# Editing a minibinder against a helix-turn-helix transcriptional regulator

The target is a helix-turn-helix transcriptional regulator.

Target sequence: MDDIWETLGRERVATPFASGCASRVVLDHVTSKWGVLVMVALAEEPRRWGELRRRIEGISEKMLAQTLRALEADGFVLRESHGTVPPRVDYSLTPLGHELAAVLVPLVRWVGDNVHRTSLPLARAS

Starting binder sequence: PNLTEAERFERLADEYADGLEIPTLAVIEETGDYSDSDESIRRIDARAEALFYAYVRREYRKKYGQ

This is the structural model for those sequences.
Amino acid sequence: MDDIWETLGRERVATPFASGCASRVVLDHVTSKWGVLVMVALAEEPRRWGELRRRIEGISEKMLAQTLRALEADGFVLRESHGTVPPRVDYSLTPLGHELAAVLVPLVRWVGDNVHRTSLPLARAS
Amino acid sequence: PNLTEAERFERLADEYADGLEIPTLAVIEETGDYSDSDESIRRIDARAEALFYAYVRREYRKKYGQ
Repeated sequence: MDDIWETLGRERVATPFASGCASRVVLDHVTSKWGVLVMVALAEEPRRWGELRRRIEGISEKMLAQTLRALEADGFVLRESHGTVPPRVDYSLTPLGHELAAVLVPLVRWVGDNVHRTSLPLARAS
Repeated sequence: PNLTEAERFERLADEYADGLEIPTLAVIEETGDYSDSDESIRRIDARAEALFYAYVRREYRKKYGQ
């Protein structure tokens, strides 16, 4: 039997366990501290900068801008600059971004439903 | 209702802040500072905020002739 796993490993086929591969880079962006929340917030509806900032409590302007730039570069987020006065920038998900959000929303929902079963709140509260 | 100059400026700043992210991303790209440390965040945000308000002051002067 040919060893397909040895061949794939030798060619560095996209696998999340190999550092530096494309799937790992994208995974890091979409699972970042703020990346999941940005994707979920935009899955609800397109949002302006201020709306997105307010939706995600605790995010700094730097981290929001950096996160949006990475997700835009990856092809999940569409940034549209309008020629209005005052200027307006709208963020939305691309079709690919919506596909990803459909996977991420259940993850976030599970966390919200099950956080009380984890030890984190007890360990932090002292 | 008649707004004071300070209230007009604050209203304009709020309108611009709601739709505009330009200074923060530009500062990140100019400095190359992609760190998520608290110090880096504070420094970048403070610089971007200063640039933002300088921009809004120029737009206010265009709109109200100050």

All structures and effects on binding described here are computed rather than measured, and rest on how a structure prediction model judges the interface.

## Y16M/E21D/Y55P

What does Y16M/E21D/Y55P do to the starting binder?

Predicted affinity is lower, so the start remains the working design. In the binder's first helix, Tyr16 originally rests against target Pro86 and Pro87, while Glu21 forms a salt bridge with target Arg79 and a hydrogen bond with target Tyr91. The candidate cannot be placed reliably. Aspartate may be too short for those bonds, and proline may disrupt the second helix.

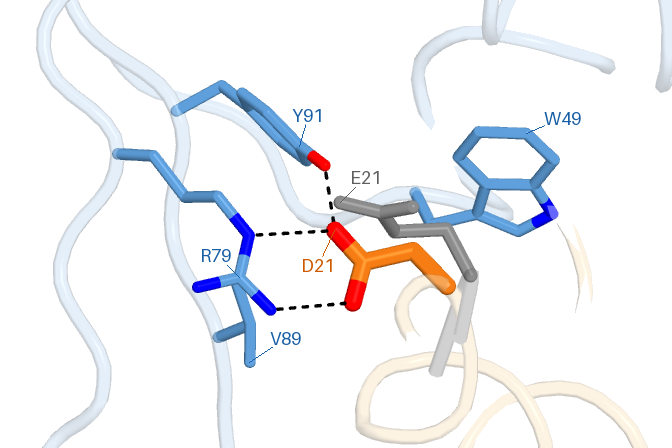
E21D, with the old side chain gray, the new one orange, and target Trp49, Arg79, Val89 and Tyr91 blue. Here and below, any dashes link polar atoms that lie close in one sampled model; a bond that most other predictions lack is treated as absent in the text.

## D18N/E21Y/D36N

How does D18N/E21Y/D36N fare?

It scores below the working design. The edits remove the charges that pair binder Asp18 with target Arg48 and Arg54, and binder Glu21 with target Arg79, and also neutralize binder Asp36 beside target Met63. No dependable binding mode emerges, plausibly because this arginine-rich surface needs acidic partners.

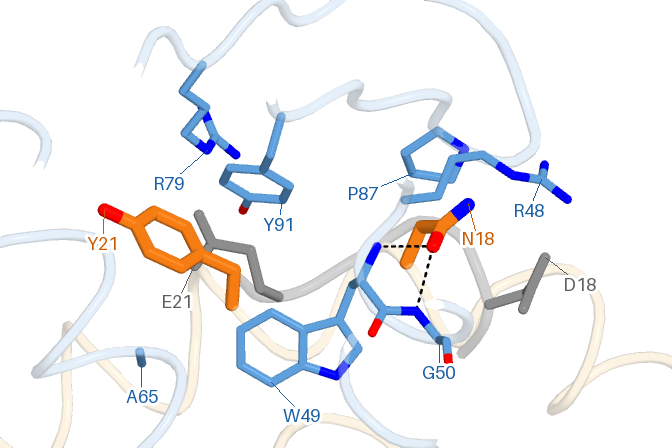
E21Y and D18N near target Arg48, Trp49, Arg79 and Tyr91.

## L20M/E29I/D45P

What follows from L20M/E29I/D45P?

The candidate is predicted to bind far worse, and its placement is uncertain. Beforehand, binder Leu20 only grazes the target, binder Glu29 pairs with target Arg69, and binder Asp45 hydrogen-bonds to the backbone of target Lys62. Proline cannot make that side-chain bond and may kink the second helix.

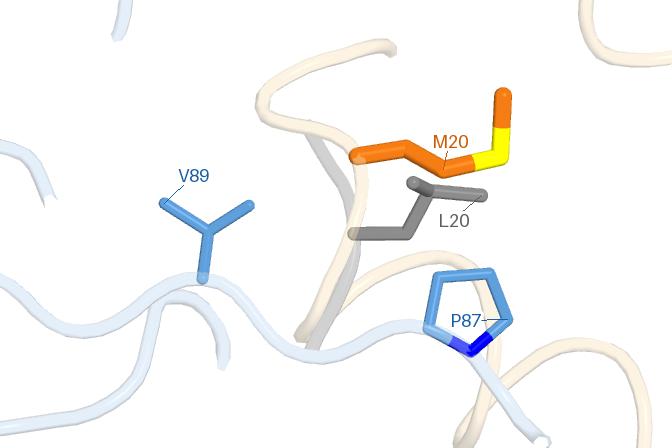
L20M laid onto the earlier design's pose, beside target Pro87 and Val89.

## A17R/L20M/I44R

How does A17R/L20M/I44R compare?

It is inferior by the score, with no trustworthy arrangement of the complex. Binder Ala17 and Leu20 start with marginal contacts, while binder Ile44 lies against target Lys62. The added arginines could be repelled by an already positive surface.

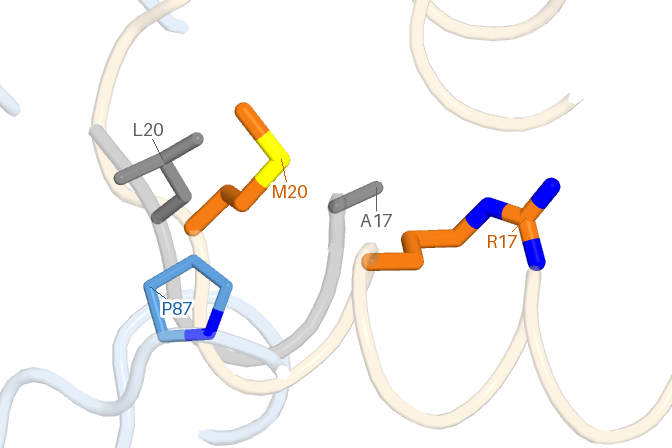
A17R and L20M with target Pro87.

## D18I/E21D

What is the effect of D18I/E21D?

The pair is predicted to weaken binding. Isoleucine cannot reproduce the salt bridges from binder Asp18 to target Arg48 and Arg54, and shortening binder Glu21 may pull its charge away from target Arg79. This remains inference, since the model finds no convincing fit.

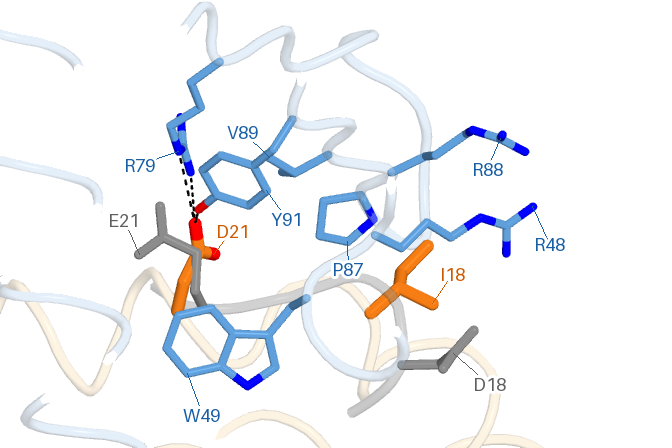
D18I and E21D among target Arg48, Trp49, Arg79 and Tyr91.

## Y34D/E49R

Where does Y34D/E49R land?

Predicted affinity is much higher, and this becomes the working design. In the binder's loop, Asp34 keeps the backbone hydrogen bond to target Gln66 but gives up tyrosine's packing. In the second helix, binder Glu49 has no lasting contact, whereas its replacement, Arg49, forms a salt bridge with target Glu61, despite lying near target Arg53.

Elsewhere, binder Tyr16 gains contact with target Val85, and binder Asp18 loses its pairing with target Arg54. Giving target Glu61 a partner may explain the gain, but neither edit is tested alone.

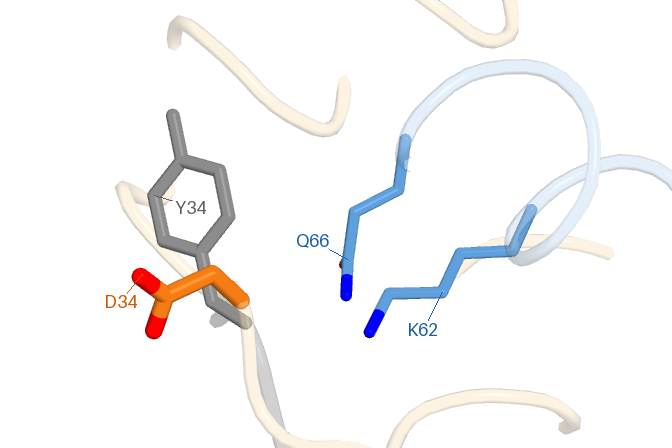
Y34D beside target Lys62 and Gln66.

## D33Y/D34N/D45N

What happens with D33Y/D34N/D45N?

It scores far below the working design. In the binder's loop, Tyr33 finds no stable partner and Asn34 loses the backbone bond to target Gln66. Binder Asn45 hydrogen-bonds to target Glu61 instead of the target Lys62 backbone. Relieving the like-charge approach between binder Asp45 and target Glu61 apparently does not repay these losses.

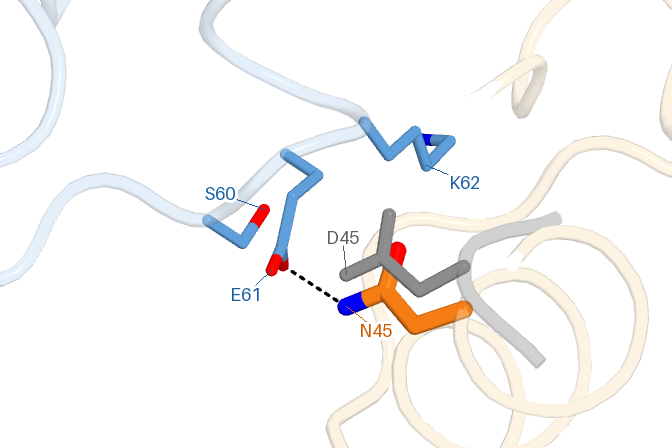
D45N with target Ser60, Glu61 and Lys62.

## L20Y/E21V/G32D

How does the interface respond to L20Y/E21V/G32D?

Binding is predicted to weaken. Binder Tyr20 meets target Glu61 just as leucine does, and binder position 32 stays out of contact. Binder Val21 still touches target Trp49 and Val89 but cannot bond to target Arg79 or Tyr91, which is the likeliest cost.

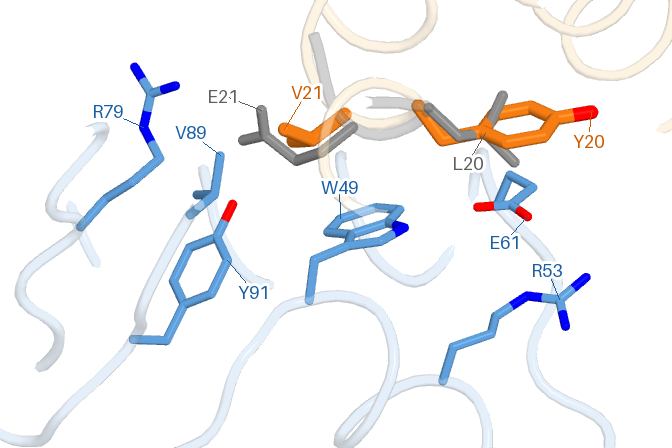
E21V and L20Y near target Trp49, Glu61, Arg79 and Tyr91.

## E15K/D18Y

What comes of E15K/D18Y?

Predicted affinity is much lower. In the working design, binder Glu15 leans on target Pro86, while binder Asp18 pairs with target Arg48 and hydrogen-bonds to the target backbone at Gly50 and Val89. The candidate has no reliable placement. A bulky ring may fit this polar site poorly, and lysine adds positive charge to a binder facing many arginines.

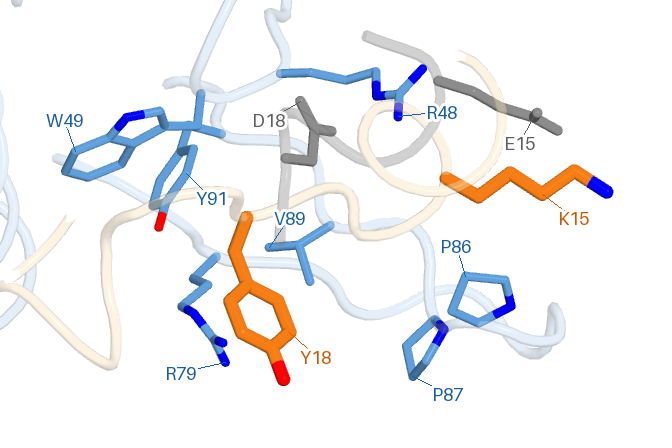
D18Y and E15K with target Arg48, Pro86, Pro87 and Val89.

## A17E/P23I/R61D

How does A17E/P23I/R61D score?

It scores above the working design and takes its place. Where binder Ala17 only brushes the surface, Glu17 sits against target Gly50 and forms salt bridges with target Arg53 and Arg54. Binder positions 23 and 61 have no persistent target contact before or after. The new charge pairing may help, but so may removing a proline from the first helix, where neighboring binder Ile22 now reaches target Val89.

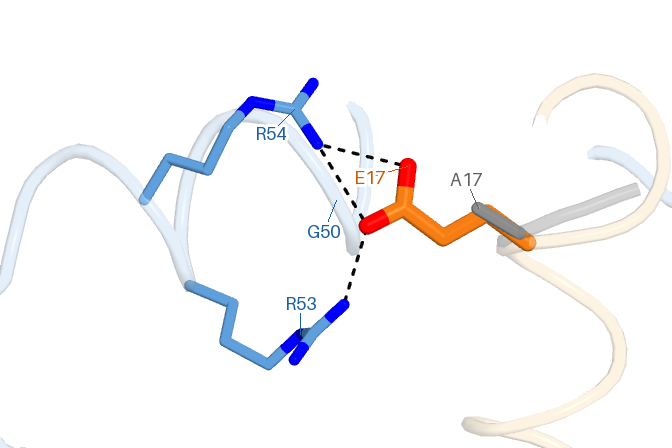
A17E beside target Gly50, Arg53 and Arg54.

## Y16F/S40I/D45M

What does Y16F/S40I/D45M change?

The candidate is predicted to bind far worse. Binder Phe16 loses tyrosine's contacts with target Val85, Pro86 and Pro87. Binder Ile40 and Met45 both give up hydrogen bonds to target Lys62, although the methionine still lies against target Glu61. Every edit removes a polar group, and the binder's pose shifts, so the blame cannot be assigned to one.

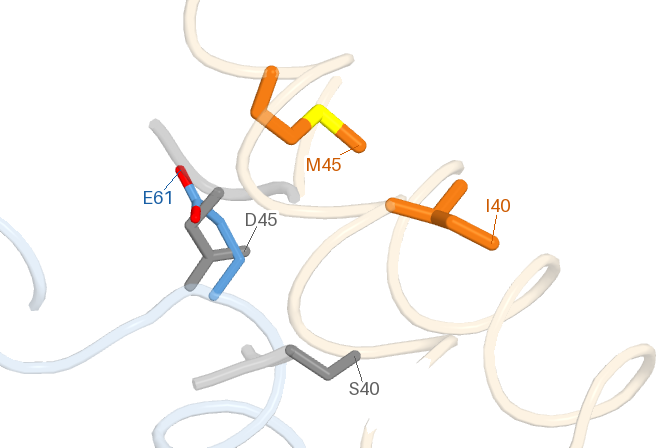
D45M and S40I near target Glu61, with the old binder laid onto the new pose.

## D18Y/E21V/I22L

Where does D18Y/E21V/I22L stand?

By the score it is far inferior. Binder Tyr18 hydrogen-bonds to target Arg79 but abandons aspartate's bonds to target Arg48, Gly50 and Val89. Binder Val21 retains only target Trp49, and binder Leu22 slips off target Val89. Packing seems a poor substitute for the acids' bonds here.

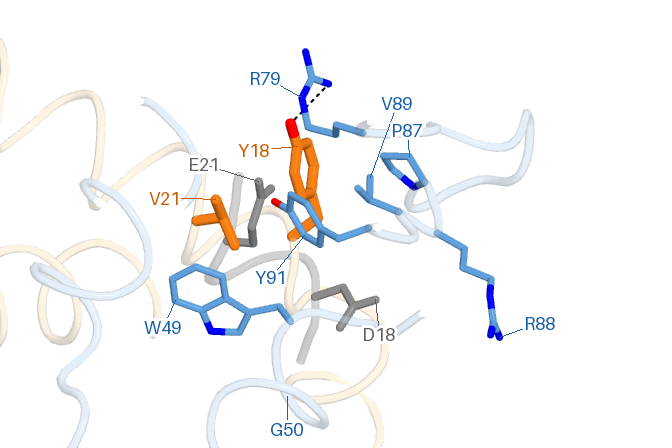
D18Y and E21V among target Trp49, Gly50, Arg79 and Val89.

## E21N/D45P

What is the result of E21N/D45P?

These edits are predicted to weaken binding greatly. Binder Asn21 keeps much of glutamate's contact, but the salt bridge to target Arg79 becomes a hydrogen bond. Binder Pro45 touches target Lys62 without bonding to its backbone. Lost charge, the lost bond and helix strain could each contribute.

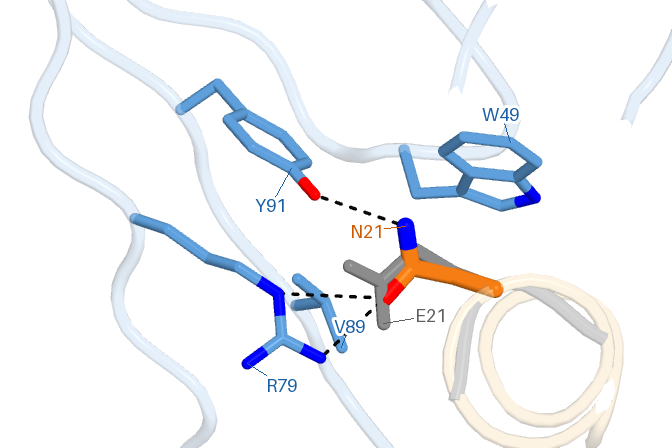
E21N with target Trp49, Arg79, Val89 and Tyr91.

## D18P/L20A

How does D18P/L20A perform?

It scores far below the working design. Binder Pro18 rests against target Pro87 and Arg88, with none of aspartate's salt bridging or hydrogen bonding. Binder Ala20 contacts target Trp49, whereas leucine reaches target Glu61. Losing the acid probably matters, and proline may also distort the first helix.

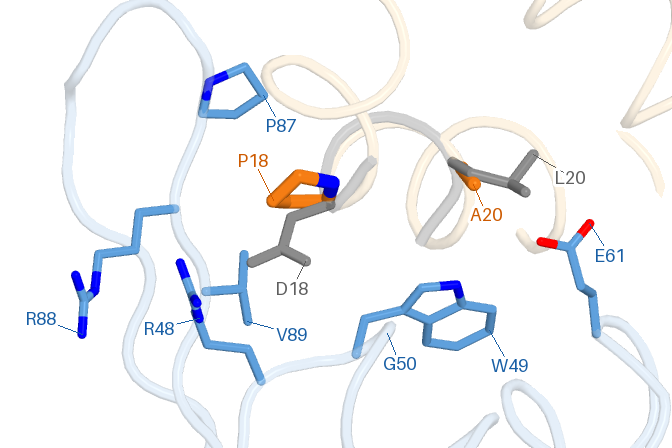
D18P and L20A near target Arg48, Trp49, Glu61 and Arg88.

## I28W/R49Y

What does I28W/R49Y bring?

Predicted affinity is about the same, and the working design stays. Binder Trp28 extends isoleucine's contact with target Lys62 to target Gln66 and Arg69. Binder Tyr49 trades the salt bridge with target Glu61 for a hydrogen bond and packing. Both positions may accept aromatic rings, or a gain may cancel a loss.

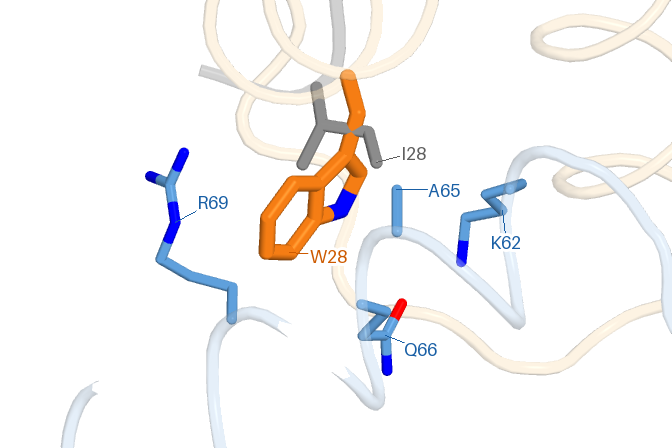
I28W beside target Lys62, Ala65, Gln66 and Arg69.

## D45A/E59R

How does D45A/E59R affect the prediction?

The candidate is predicted to bind worse. Binder position 59 only skims target Val85 with either side chain. Binder Ala45 loses the hydrogen bond to the target Lys62 backbone and hardly reaches target Glu61. This suggests that aspartate's contacts outweigh the nearby like charge, though an effect of E59R is not excluded.

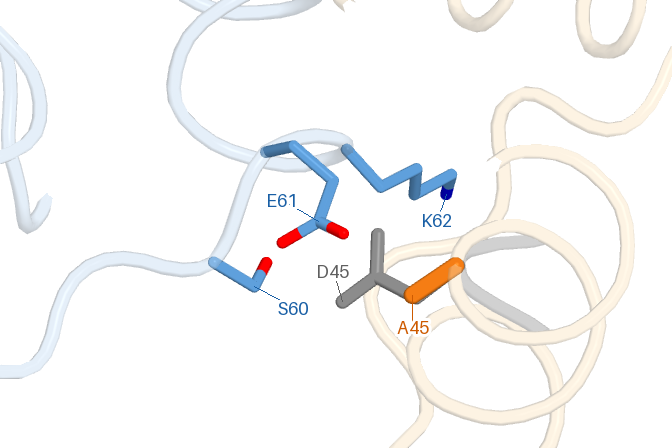
D45A with target Ser60, Glu61 and Lys62.

## I28V/S35I

What about I28V/S35I?

Predicted affinity is lower. Binder Val28 still touches target Lys62, and binder Ile35 keeps serine's backbone hydrogen bond to that lysine, so the local contacts do not explain the result. Farther away, binder Glu17 and Asp18 lose contacts with target Gly50, while other contacts form.

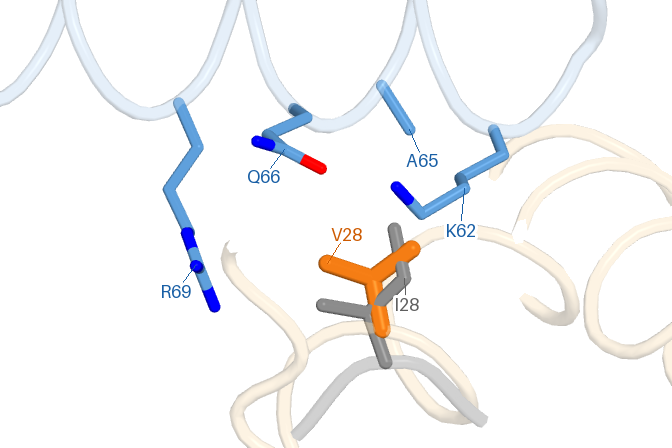
I28V near target Lys62, Ala65, Gln66 and Arg69.

## I28R/S35T

How does I28R/S35T turn out?

It is inferior by the score. Binder Thr35 preserves the backbone bond to target Lys62, but binder Arg28 lies against target Gln66 instead of that lysine. A positive side chain may be unwelcome so close to target Lys62 and Arg69, although replacing binder Ser35 could also matter.

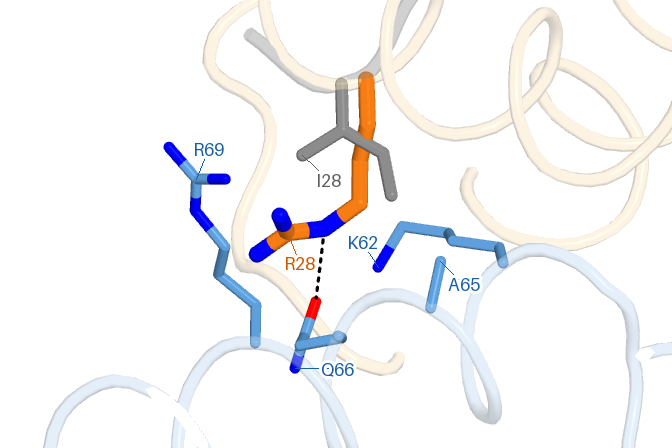
I28R among target Lys62, Ala65, Gln66 and Arg69.

## E17W/L25F

Where does E17W/L25F rank?

It scores about level with the working design and is not carried forward. Binder Phe25 keeps leucine's contacts with target Ala65 and Arg69. Binder Trp17 loses the salt bridges to target Arg53 and Arg54 and only grazes target Trp49 and Gly50. Either those bridges are dispensable or something else, perhaps the phenylalanine, compensates.

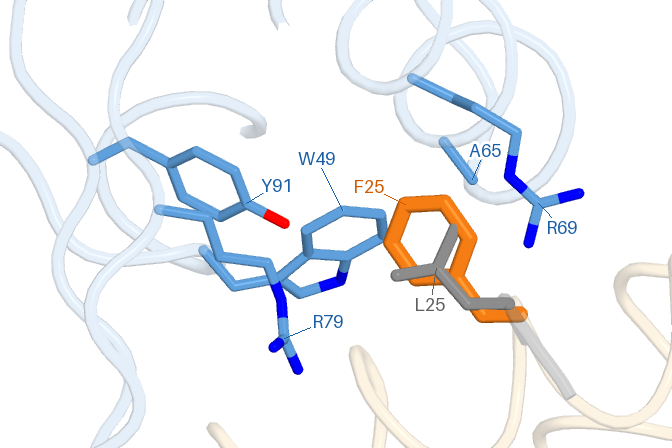
L25F with target Trp49, Ala65, Arg69, Arg79 and Tyr91.

## The resulting design

The best design combines Y34D/E49R with A17E/P23I/R61D. It scores far above the start, and its interface is modelled with confidence.

Final binder sequence: PNLTEAERFERLADEYEDGLEIITLAVIEETGDDSDSDESIRRIDARARALFYAYVRREYDKKYGQ

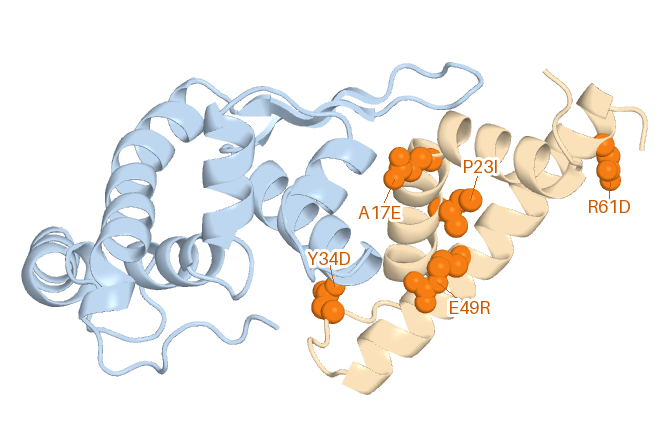
The final complex, with the target pale blue, the binder pale orange and side chains that differ from the start as orange spheres.

## What does this target want from a binder?

Because every candidate combines edits, preferences at single positions are inferred. The predictions most consistently favor three binder acids: Asp18 for target Arg48 and the nearby backbone, Glu21 for target Arg79 and Tyr91, and Asp45 for the backbone of target Lys62. Every candidate that replaces one scores lower.

Around these, the favored design sets binder Tyr16 against target Val85 to Pro87, and nonpolar binder Leu25, Ile28, Ile41 and Ile44 against the target helix carrying Lys62 to Arg69. The binder's loop backbone at positions 33 to 35 hydrogen-bonds to target Lys62 and Gln66. Binder Glu17 and Arg49 add complementary charges, though aromatic rings at binder positions 17, 25, 28 and 49 appear tolerated in the pairs tried.

The predictions favor avoiding new prolines in the helices, positive charge aimed at the target's basic patches without an acidic partner, and nonpolar replacements for the three central acids.